# Mutational analysis of a minibinder against a SpoIIAA-like protein

The target is a SpoIIAA-like protein from Reichenbachiella.

Target sequence: MKTLFEAEDAIFQFDEDNTTFQFGWKGTVGLASMQKIMRMASEIANAHENVHWLVDRRALEGYDAECRIWIKNDFVNKEGKEMILKIDKIAVLESESPIATIASNVLAEAIKKVNPSIESKTFDYTQPASNWLAGIIVEEPVIEKKSKLRKLFGKK

Starting binder sequence: MKLKYNEKEEKFAKRVYNILDNGEDISDDDLRKIAKEYGADTPEQFELFVKKTSKMSELLKLK

Predicted structure:
């Protein structure tokens, strides 16, 4: 696995053995980082029939408005379309931020509109997500559902 | 997945999606304040509003 881009707001890694793009979003993601990462991912995807996505949103607080607009209007159905059509699975590690979660789902729906065949699933930890992307069947503890609910909506 | 939505939940989701689509930024605190305007007065009601909004995007893009 190689790190291809790293900034304050994002990290992009490629696991060549599993043909998996790994995106790590941190804080508020800006347009410059998103464009760089998505263009690198598109170029790599040209050499592959299918790709998996692992999207780590656990440190995500949101996206700049221009970032969201660019993805929806200028990327997924335009310059990024060929890569989007090659996605078979998206594994997500969810954000604790409600607005970041909603904003991310807007982007995910834009992606799925271009490629409705994408299978997506949410996980608490990297290893179960990686196993699922690789087609590895492992019995998972049910306990993680309670922890995720408690983390997301704390008592206030 | 088909979730049942009441009128308040639907109006909240439309308000939030319009804000995001217009290129505006809101904080999680702003989101909680908006949710209270639509009747989510408890943490559990806010959680439900967020969850349902996260799943409603397909319905809202019909326009």
């Amino acid at each position: 696995m190689k790190t291809l881009f790293e900034a304050e707001d994002a990290i992009f890694q490629f696991d060549e053995d599993n043909t998996t793009f790994q995106f790590g979003w941190k804080g508020t993601v800006g347009l410059a980082s998103m464009q760089k990462i998505m263009r690198m991912a598109s170029e790599i995807a040209n050499a592959h029939e299918n790709v998996h996505w692992l999207v780590d949103r656990r440190a995500l607080e949101g996206y700049d408005a221009e970032c969201r607009i660019w993805i929806k209007n200028d990327f997924v159905n335009k310059e990024g379309k060929e890569m989007i059509l090659k996605i078979d699975k998206i594994a997500v590690l969810e954000s604790e931020s409600p607005i970041a979660t909603i904003a991310s789902n807007v982007l995910a729906e834009a992606i799925k509109k271009v490629n409705p065949s994408i299978e997506s699933k949410t996980f608490d930890y990297t290893q179960p997500a990686s196993n699922w992307l690789a087609g590895i069947i492992v019995e998972e503890p049910v306990i993680e559902k309670k922890s995720k609910l408690r983390k997301l909506f704390g008592k206030k | 997945m088909k979730l049942k939505y009441n009128e308040k939940e639907e109006k909240f989701a439309k308000r939030v999606y319009n804000i995001l689509d217009n290129g505006e930024d809101i904080s999680d605190d702003d989101l909680r304040k908006i949710a209270k305007e639509y009747g989510a007065d408890t943490p559990e009601q806010f959680e439900l509003f967020v969850k349902k909004t996260s799943k409603m995007s397909e319905l809202l893009k019909l326009k």

All structures and binding outcomes described here are computed predictions, not experimental measurements.

## 1. Lysine in place of Val16

Lysine in place of Val16, in the binder's first helix, is predicted to be strongly deleterious relative to the starting sequence, which is the initial baseline. Val16 rests against target Ile102, whereas the mutant cannot be placed reliably on the target. A long, charged side chain probably suits this small hydrophobic contact poorly. The mutation is discarded.

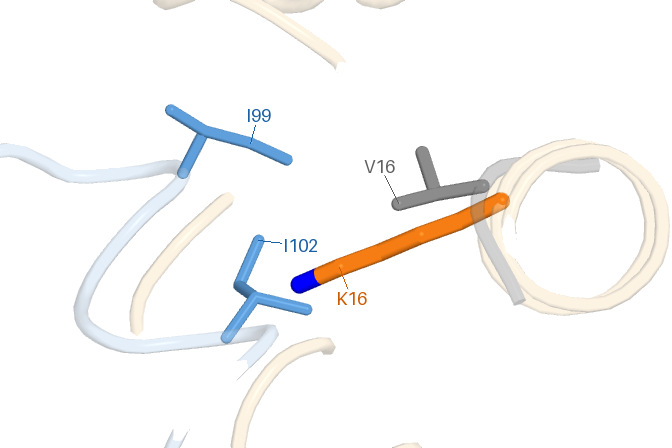
Lysine (orange) in place of binder Val16 (gray) near target Ile99 and Ile102 (blue), with the variant superimposed on the baseline pose. Dashes in these pictures mark polar contacts in a single prediction; the text counts only contacts that most of the models share.

## 2. Phenylalanine in place of Tyr17

Phenylalanine in place of Tyr17, also in the binder's first helix, is predicted to be neutral. Either aromatic ring lies against target Val106, which suggests that the tyrosine hydroxyl adds little in this background. The baseline keeps Tyr17.

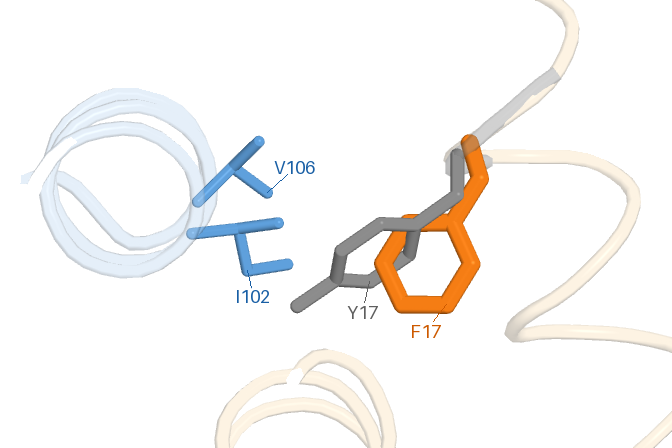
Phenylalanine in place of binder Tyr17, with target Ile102 and Val106.

## 3. Glutamine in place of Leu20

With glutamine in place of Leu20 in the binder's first helix, predicted affinity is lower. The backbone hydrogen bond to target Arg68 persists, but the side chain now leans on that arginine and gives up leucine's contacts with target Ile99 and Ala103. A polar amide is likely a poorer partner for these nonpolar residues. Leu20 stays.

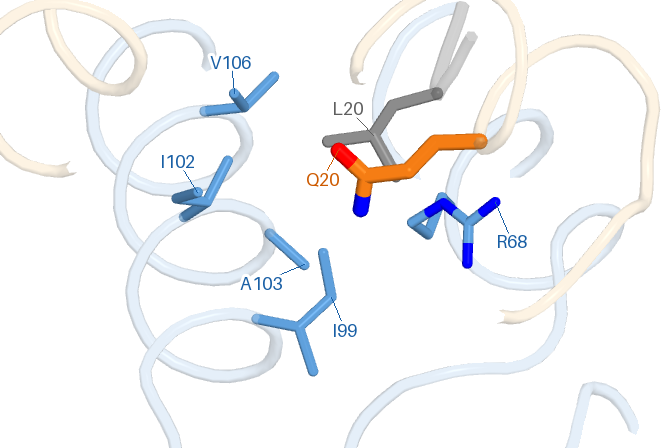
Glutamine in place of binder Leu20, with target Arg68, Ile99, Ile102, Ala103 and Val106.

## 4. Glutamate in place of Asp28, leucine in place of Thr53

This design puts glutamate in place of Asp28 in the binder's second helix and leucine in place of Thr53 in its third, and is predicted to impair binding. In the baseline, Asp28 hydrogen-bonds to target Ser97 and the backbone of target Ile99, while Thr53 contacts target Ile102. The mutant's binding geometry is uncertain. Glutamate's extra methylene may misplace the carboxylate, or leucine may crowd the interface, but the two effects cannot be separated. Neither mutation is kept.

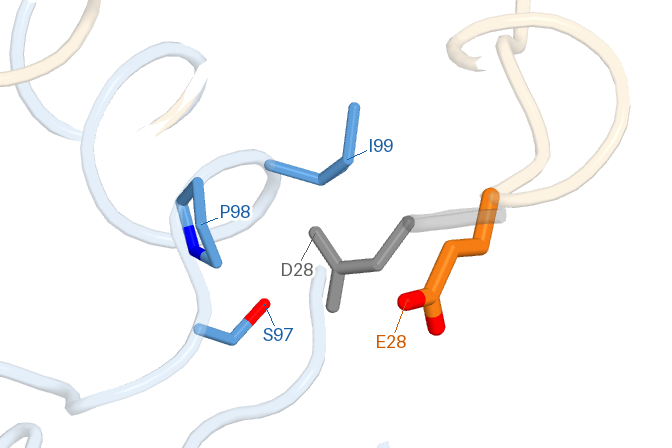
Glutamate in place of binder Asp28, with target Ser97, Pro98 and Ile99.

## 5. Lysine in place of Leu31

Lysine in place of Leu31, in the binder's second helix, is expected to reduce affinity sharply. Leucine covers target Pro98, Ile99 and Ile102, and no dependable bound arrangement emerges with lysine. This nonpolar patch offers no partner for a charge, so the cost of burying one is a plausible cause. The baseline is unchanged.

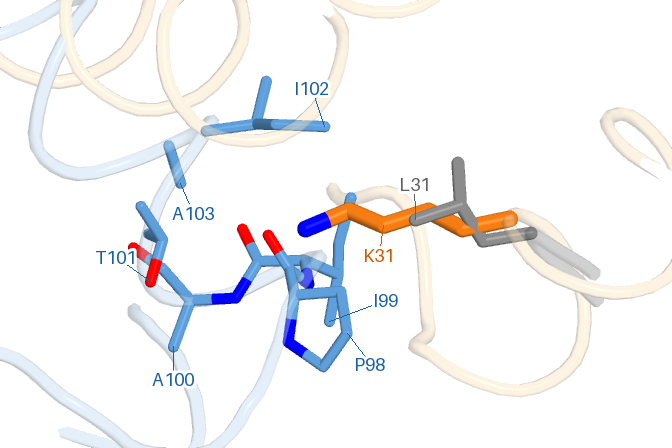
Lysine in place of binder Leu31, superimposed on the baseline pose beside target residues Pro98 through Ala103.

## 6. Tryptophan in place of Leu20

The modelled interaction gets weaker with tryptophan in place of Leu20 in the binder's first helix. The indole reaches target Arg68, Ile99, Ile102 and Ala103, but the backbone hydrogen bond to Arg68 disappears. So do binder Val16's contact with target Ile102 and the salt bridge from binder Asp21 to target Lys72. The bulky ring appears to displace its neighbours, and together with design 3 this suggests that both size and hydrophobicity matter here. Leucine is retained.

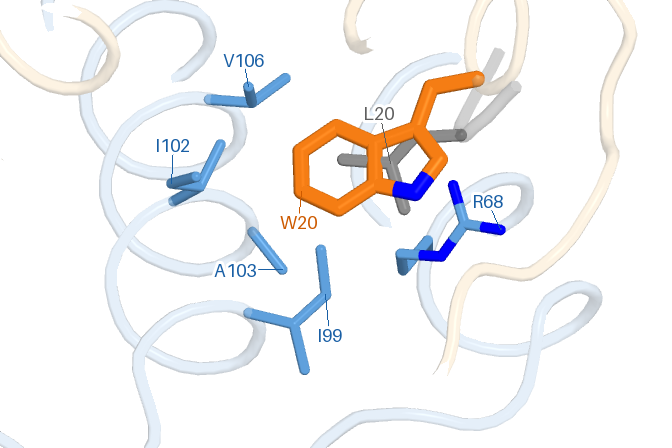
Tryptophan in place of binder Leu20, with target Arg68, Ile99, Ile102, Ala103 and Val106.

## 7. Serine in place of Val50

Serine in place of Val50, in the binder's third helix, is predicted to improve binding. Valine contacts target Pro98, Ile102 and Phe153, while the smaller, polar serine meets only Pro98. Elsewhere, binder Asp25 gains a hydrogen bond to the backbone of target Ala65, and binder Val16 loses contact with target Ile102. The binder may settle differently around the smaller residue, but the contacts do not clearly explain the gain. This design becomes the baseline.

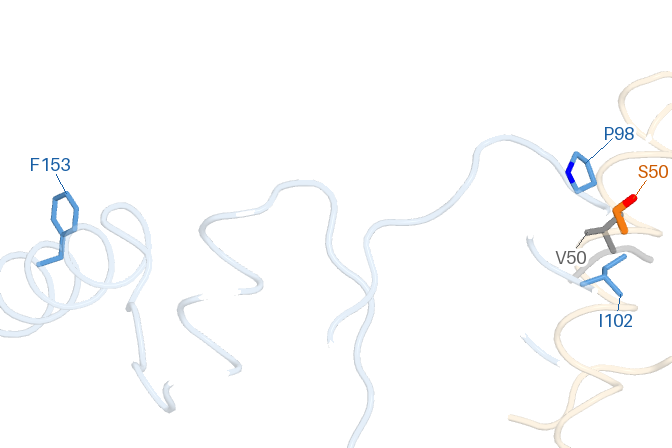
Serine in place of binder Val50, with target Pro98, Ile102 and Phe153.

## 8. Asparagine in place of Asp25, isoleucine in place of Ser27

With asparagine in place of Asp25 and isoleucine in place of Ser27, both in the loop after the binder's first helix, predicted affinity is higher. Asparagine preserves the hydrogen bond to the backbone of target Ala65 while removing a negative charge near target Asp64. Residue 27 only grazes target Ile99, before and after. New contacts join binder Leu20 to target Arg68 and binder Ser54 to target Ile102. Relief of charge repulsion is a reasonable explanation, although neither mutation is tested alone. Both are carried forward.

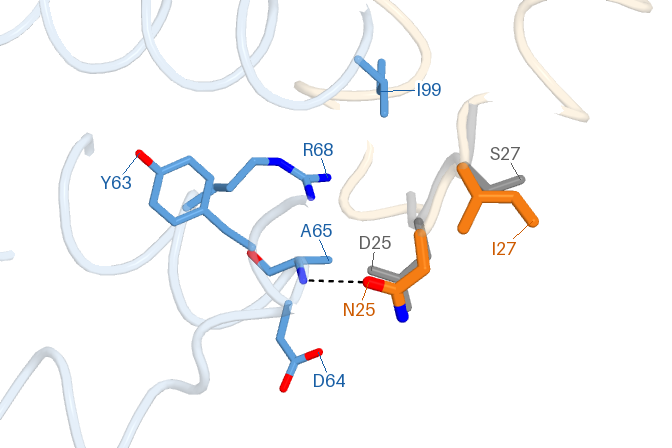
Asparagine in place of binder Asp25 and isoleucine in place of binder Ser27, with target Tyr63, Asp64, Ala65, Arg68 and Ile99.

## 9. Leucine in place of Val16, histidine in place of Glu58

Combining leucine in place of Val16 in the binder's first helix with histidine in place of Glu58 in its third is predicted to be deleterious. Leu16, like the baseline valine, contacts target Ile102. His58 removes a like charge near target Glu109 but finds no lasting partner.

Binder Tyr17, Asp21 and Asn25 gain interactions with target Asn105, Lys72 and Ala65, respectively. However, binder Leu20 loses its hydrogen bond and packing with target Arg68, and binder Ile26 leaves target Ile99. These losses may outweigh the gains, though either mutation could be responsible. Both are dropped.

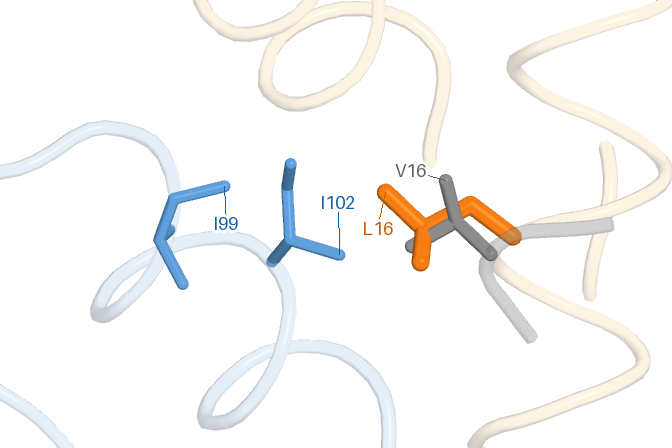
Leucine in place of binder Val16, with target Ile99 and Ile102.

## 10. Isoleucine in place of Ser57

Isoleucine in place of Ser57, in the binder's third helix, is expected to enhance affinity. Serine scarcely reaches target Asn105 and Glu109, whereas isoleucine sits against target Asn105 and Val106. Binder Leu20 gains contacts with target Ile99 and Ile102 but loses its backbone hydrogen bond to target Arg68, and binder Tyr17 and Ser54 part from target Ile102. The larger nonpolar side chain probably extends the hydrophobic interface along the target helix. Ile57 joins the baseline.

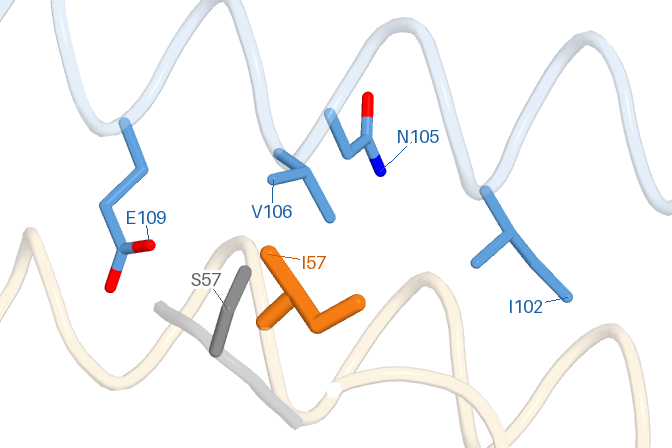
Isoleucine in place of binder Ser57, with target Ile102, Asn105, Val106 and Glu109.

## 11. Threonine in place of Ile27

Predicted affinity is essentially unchanged with threonine in place of Ile27 in the binder loop. Both residues merely brush target Ile99. Binder Asn25 gains a hydrogen bond to target Arg68 and binder Leu31 meets target Ile102, without net benefit. This tolerance hints that Asn25 is the more important mutation in design 8. The baseline keeps Ile27.

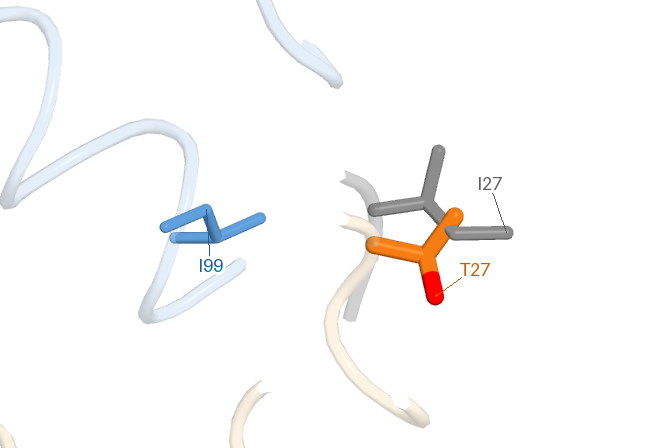
Threonine in place of binder Ile27, with target Ile99.

## 12. Leucine in place of Ile26

Leucine in place of Ile26, in the same binder loop, is predicted to impair binding. Both isomers contact target Ile99, and the two additional interactions seen in design 11 appear again, so the contacts do not account for the decline. Isoleucine's branching close to the backbone may help to shape the loop. The mutation is not adopted.

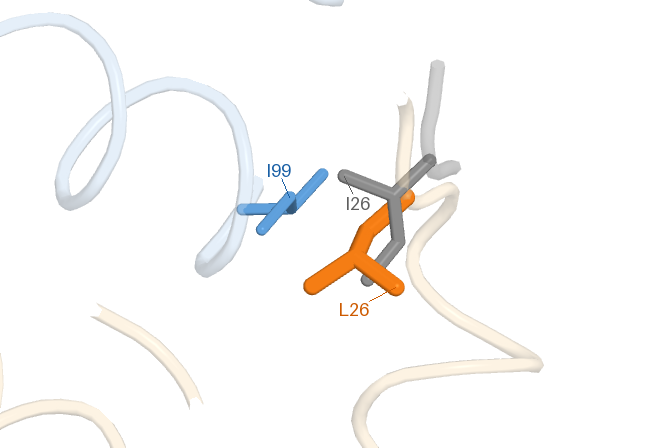
Leucine in place of binder Ile26, with target Ile99.

## 13. Glutamate in place of Asp28, lysine in place of Glu58

With glutamate in place of Asp28 in the binder's second helix and lysine in place of Glu58 in its third, the modelled interaction gets much weaker. Glu28 lies against target Pro98 and lacks aspartate's hydrogen bonds to target Ser97 and the Ile99 backbone. Residue 58 remains peripheral, skimming target Asn105 and, as lysine, Thr122 as well. The lost hydrogen bonds are the likelier cause, consistent with design 4, but neither design isolates Glu28. The baseline stands.

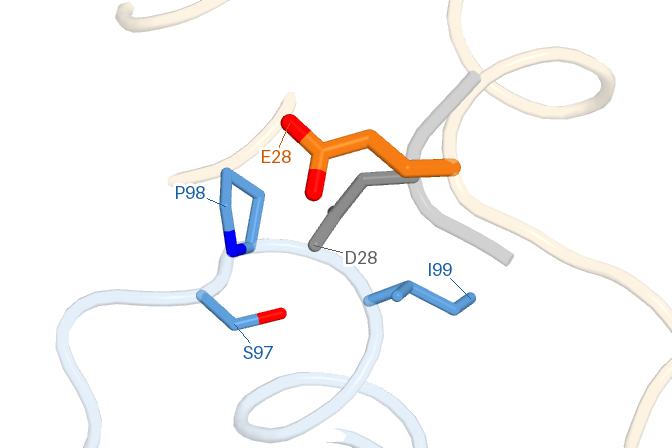
Glutamate in place of binder Asp28, with target Ser97, Pro98 and Ile99.

## 14. Leucine in place of Val16 and Asp28

Leucine in place of both Val16 and Asp28, in the binder's first and second helices, is predicted to be strongly deleterious. The baseline residues supply a contact with target Ile102 and hydrogen bonds to target Ser97 and Ile99, respectively, while the mutant has no well-defined position on the target. A leucine side chain cannot form those bonds, which may explain the result, although Leu16 could also contribute. Neither mutation is retained.

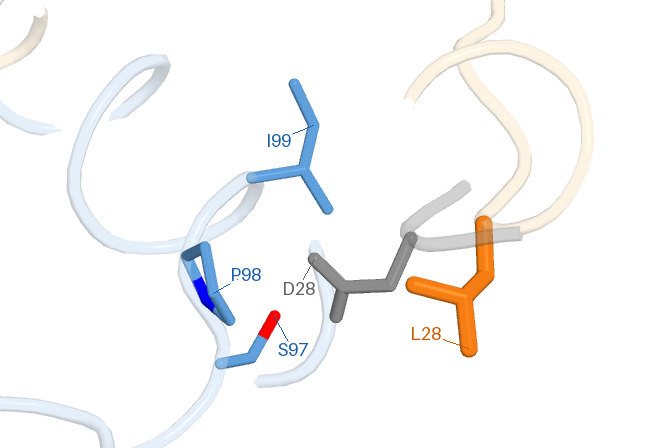
Leucine in place of binder Asp28, superimposed on the baseline pose beside target Ser97, Pro98 and Ile99.

## 15. Asparagine in place of Lys63

Asparagine in place of Lys63, at the binder's C terminus, is predicted to be neutral. Neither residue engages the target consistently, so the lost charge probably lies outside the interface. Lys63 stays.

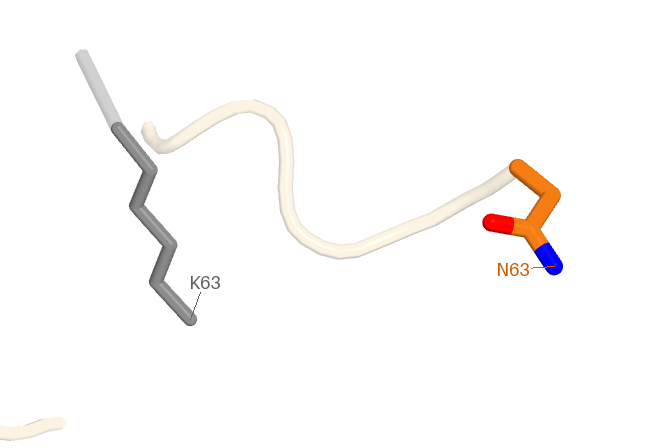
Asparagine in place of binder Lys63, with the baseline binder superimposed on the new pose and no target residue near enough to show.

## 16. Glycine in place of Lys61

Glycine in place of Lys61, late in the binder's third helix, leaves predicted affinity about the same. Lysine has no persistent target contact, and glycine makes only glancing ones with target Glu109 and Lys112. Glycine tends to destabilize helices, but may cost little so near the end of the chain. The baseline keeps Lys61.

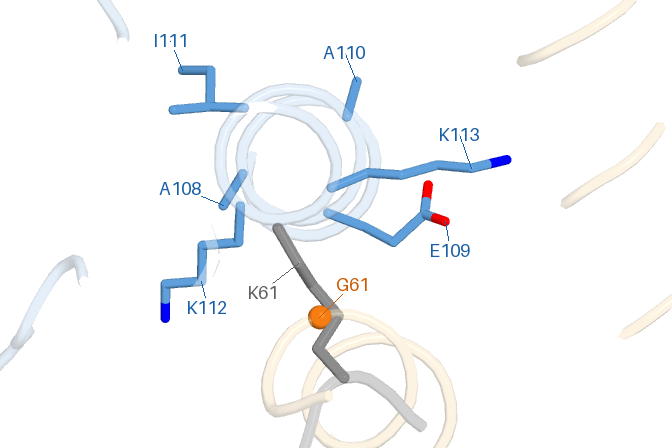
Glycine in place of binder Lys61, with target residues Ala108 through Lys113.

## 17. Valine in place of Glu24, threonine in place of Leu62

Valine in place of Glu24 in the binder loop, together with threonine in place of Leu62 in its third helix, is expected to reduce affinity greatly. Residue 24 keeps its backbone hydrogen bond to target Arg68, and residue 62 has no stable target contact in either form, so the contacts leave the result unexplained. Altered loop geometry, loss of negative charge near the arginine or a less stable helix are all possible. Both mutations are discarded.

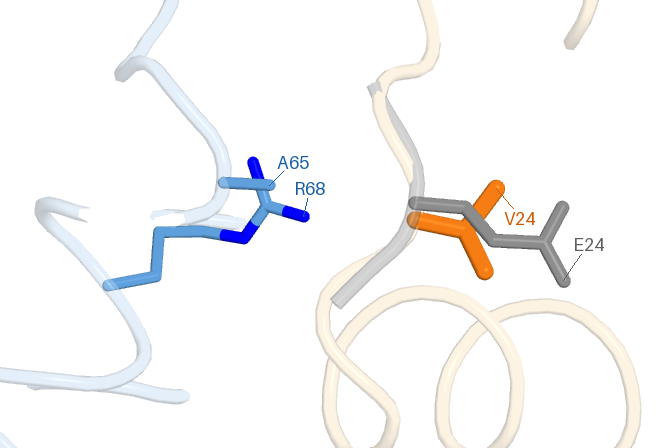
Valine in place of binder Glu24, with target Ala65 and Arg68.

## Final design and target preferences

Design 10 is the best overall, with much higher predicted affinity than the starting binder and a confidently modelled interface. It carries asparagine in place of Asp25, isoleucine in place of Ser27, serine in place of Val50 and isoleucine in place of Ser57.

Final binder sequence: MKLKYNEKEEKFAKRVYNILDNGENIIDDDLRKIAKEYGADTPEQFELFSKKTSKMIELLKLK

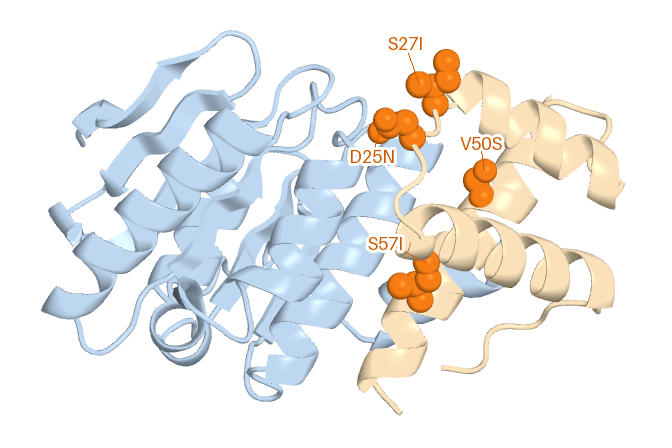
The final complex, with the target in pale blue, the binder in pale orange and side chains that differ from the start as orange spheres.

The predictions favor a binder that covers target Pro98, Ile99, Ile102, Ala103 and Val106 with closely fitting nonpolar side chains. Binder Val16, Leu20, Ile26, Leu31 and Ile57 provide much of this surface, with either tyrosine or phenylalanine at position 17 and further contacts from Phe46 and Thr53. At binder position 50, the small, polar serine is preferred to valine.

Around this patch, the models favor a short hydrogen-bond acceptor, binder Asp28, facing target Ser97 and the Ile99 backbone, and probably the neutral Asn25 near target Asp64 and Ala65. Binder Asp21 pairs with target Lys72, although it is never mutated. Binder positions 27, 61 and 63 tolerate the changes tried.

The predictions argue against lysine at binder positions 16 and 31, a polar or oversized residue at 20, and leucine at 26. On evidence from paired mutations only, they also discourage replacing Asp28, enlarging Val16, or combining valine at 24 with threonine at 62.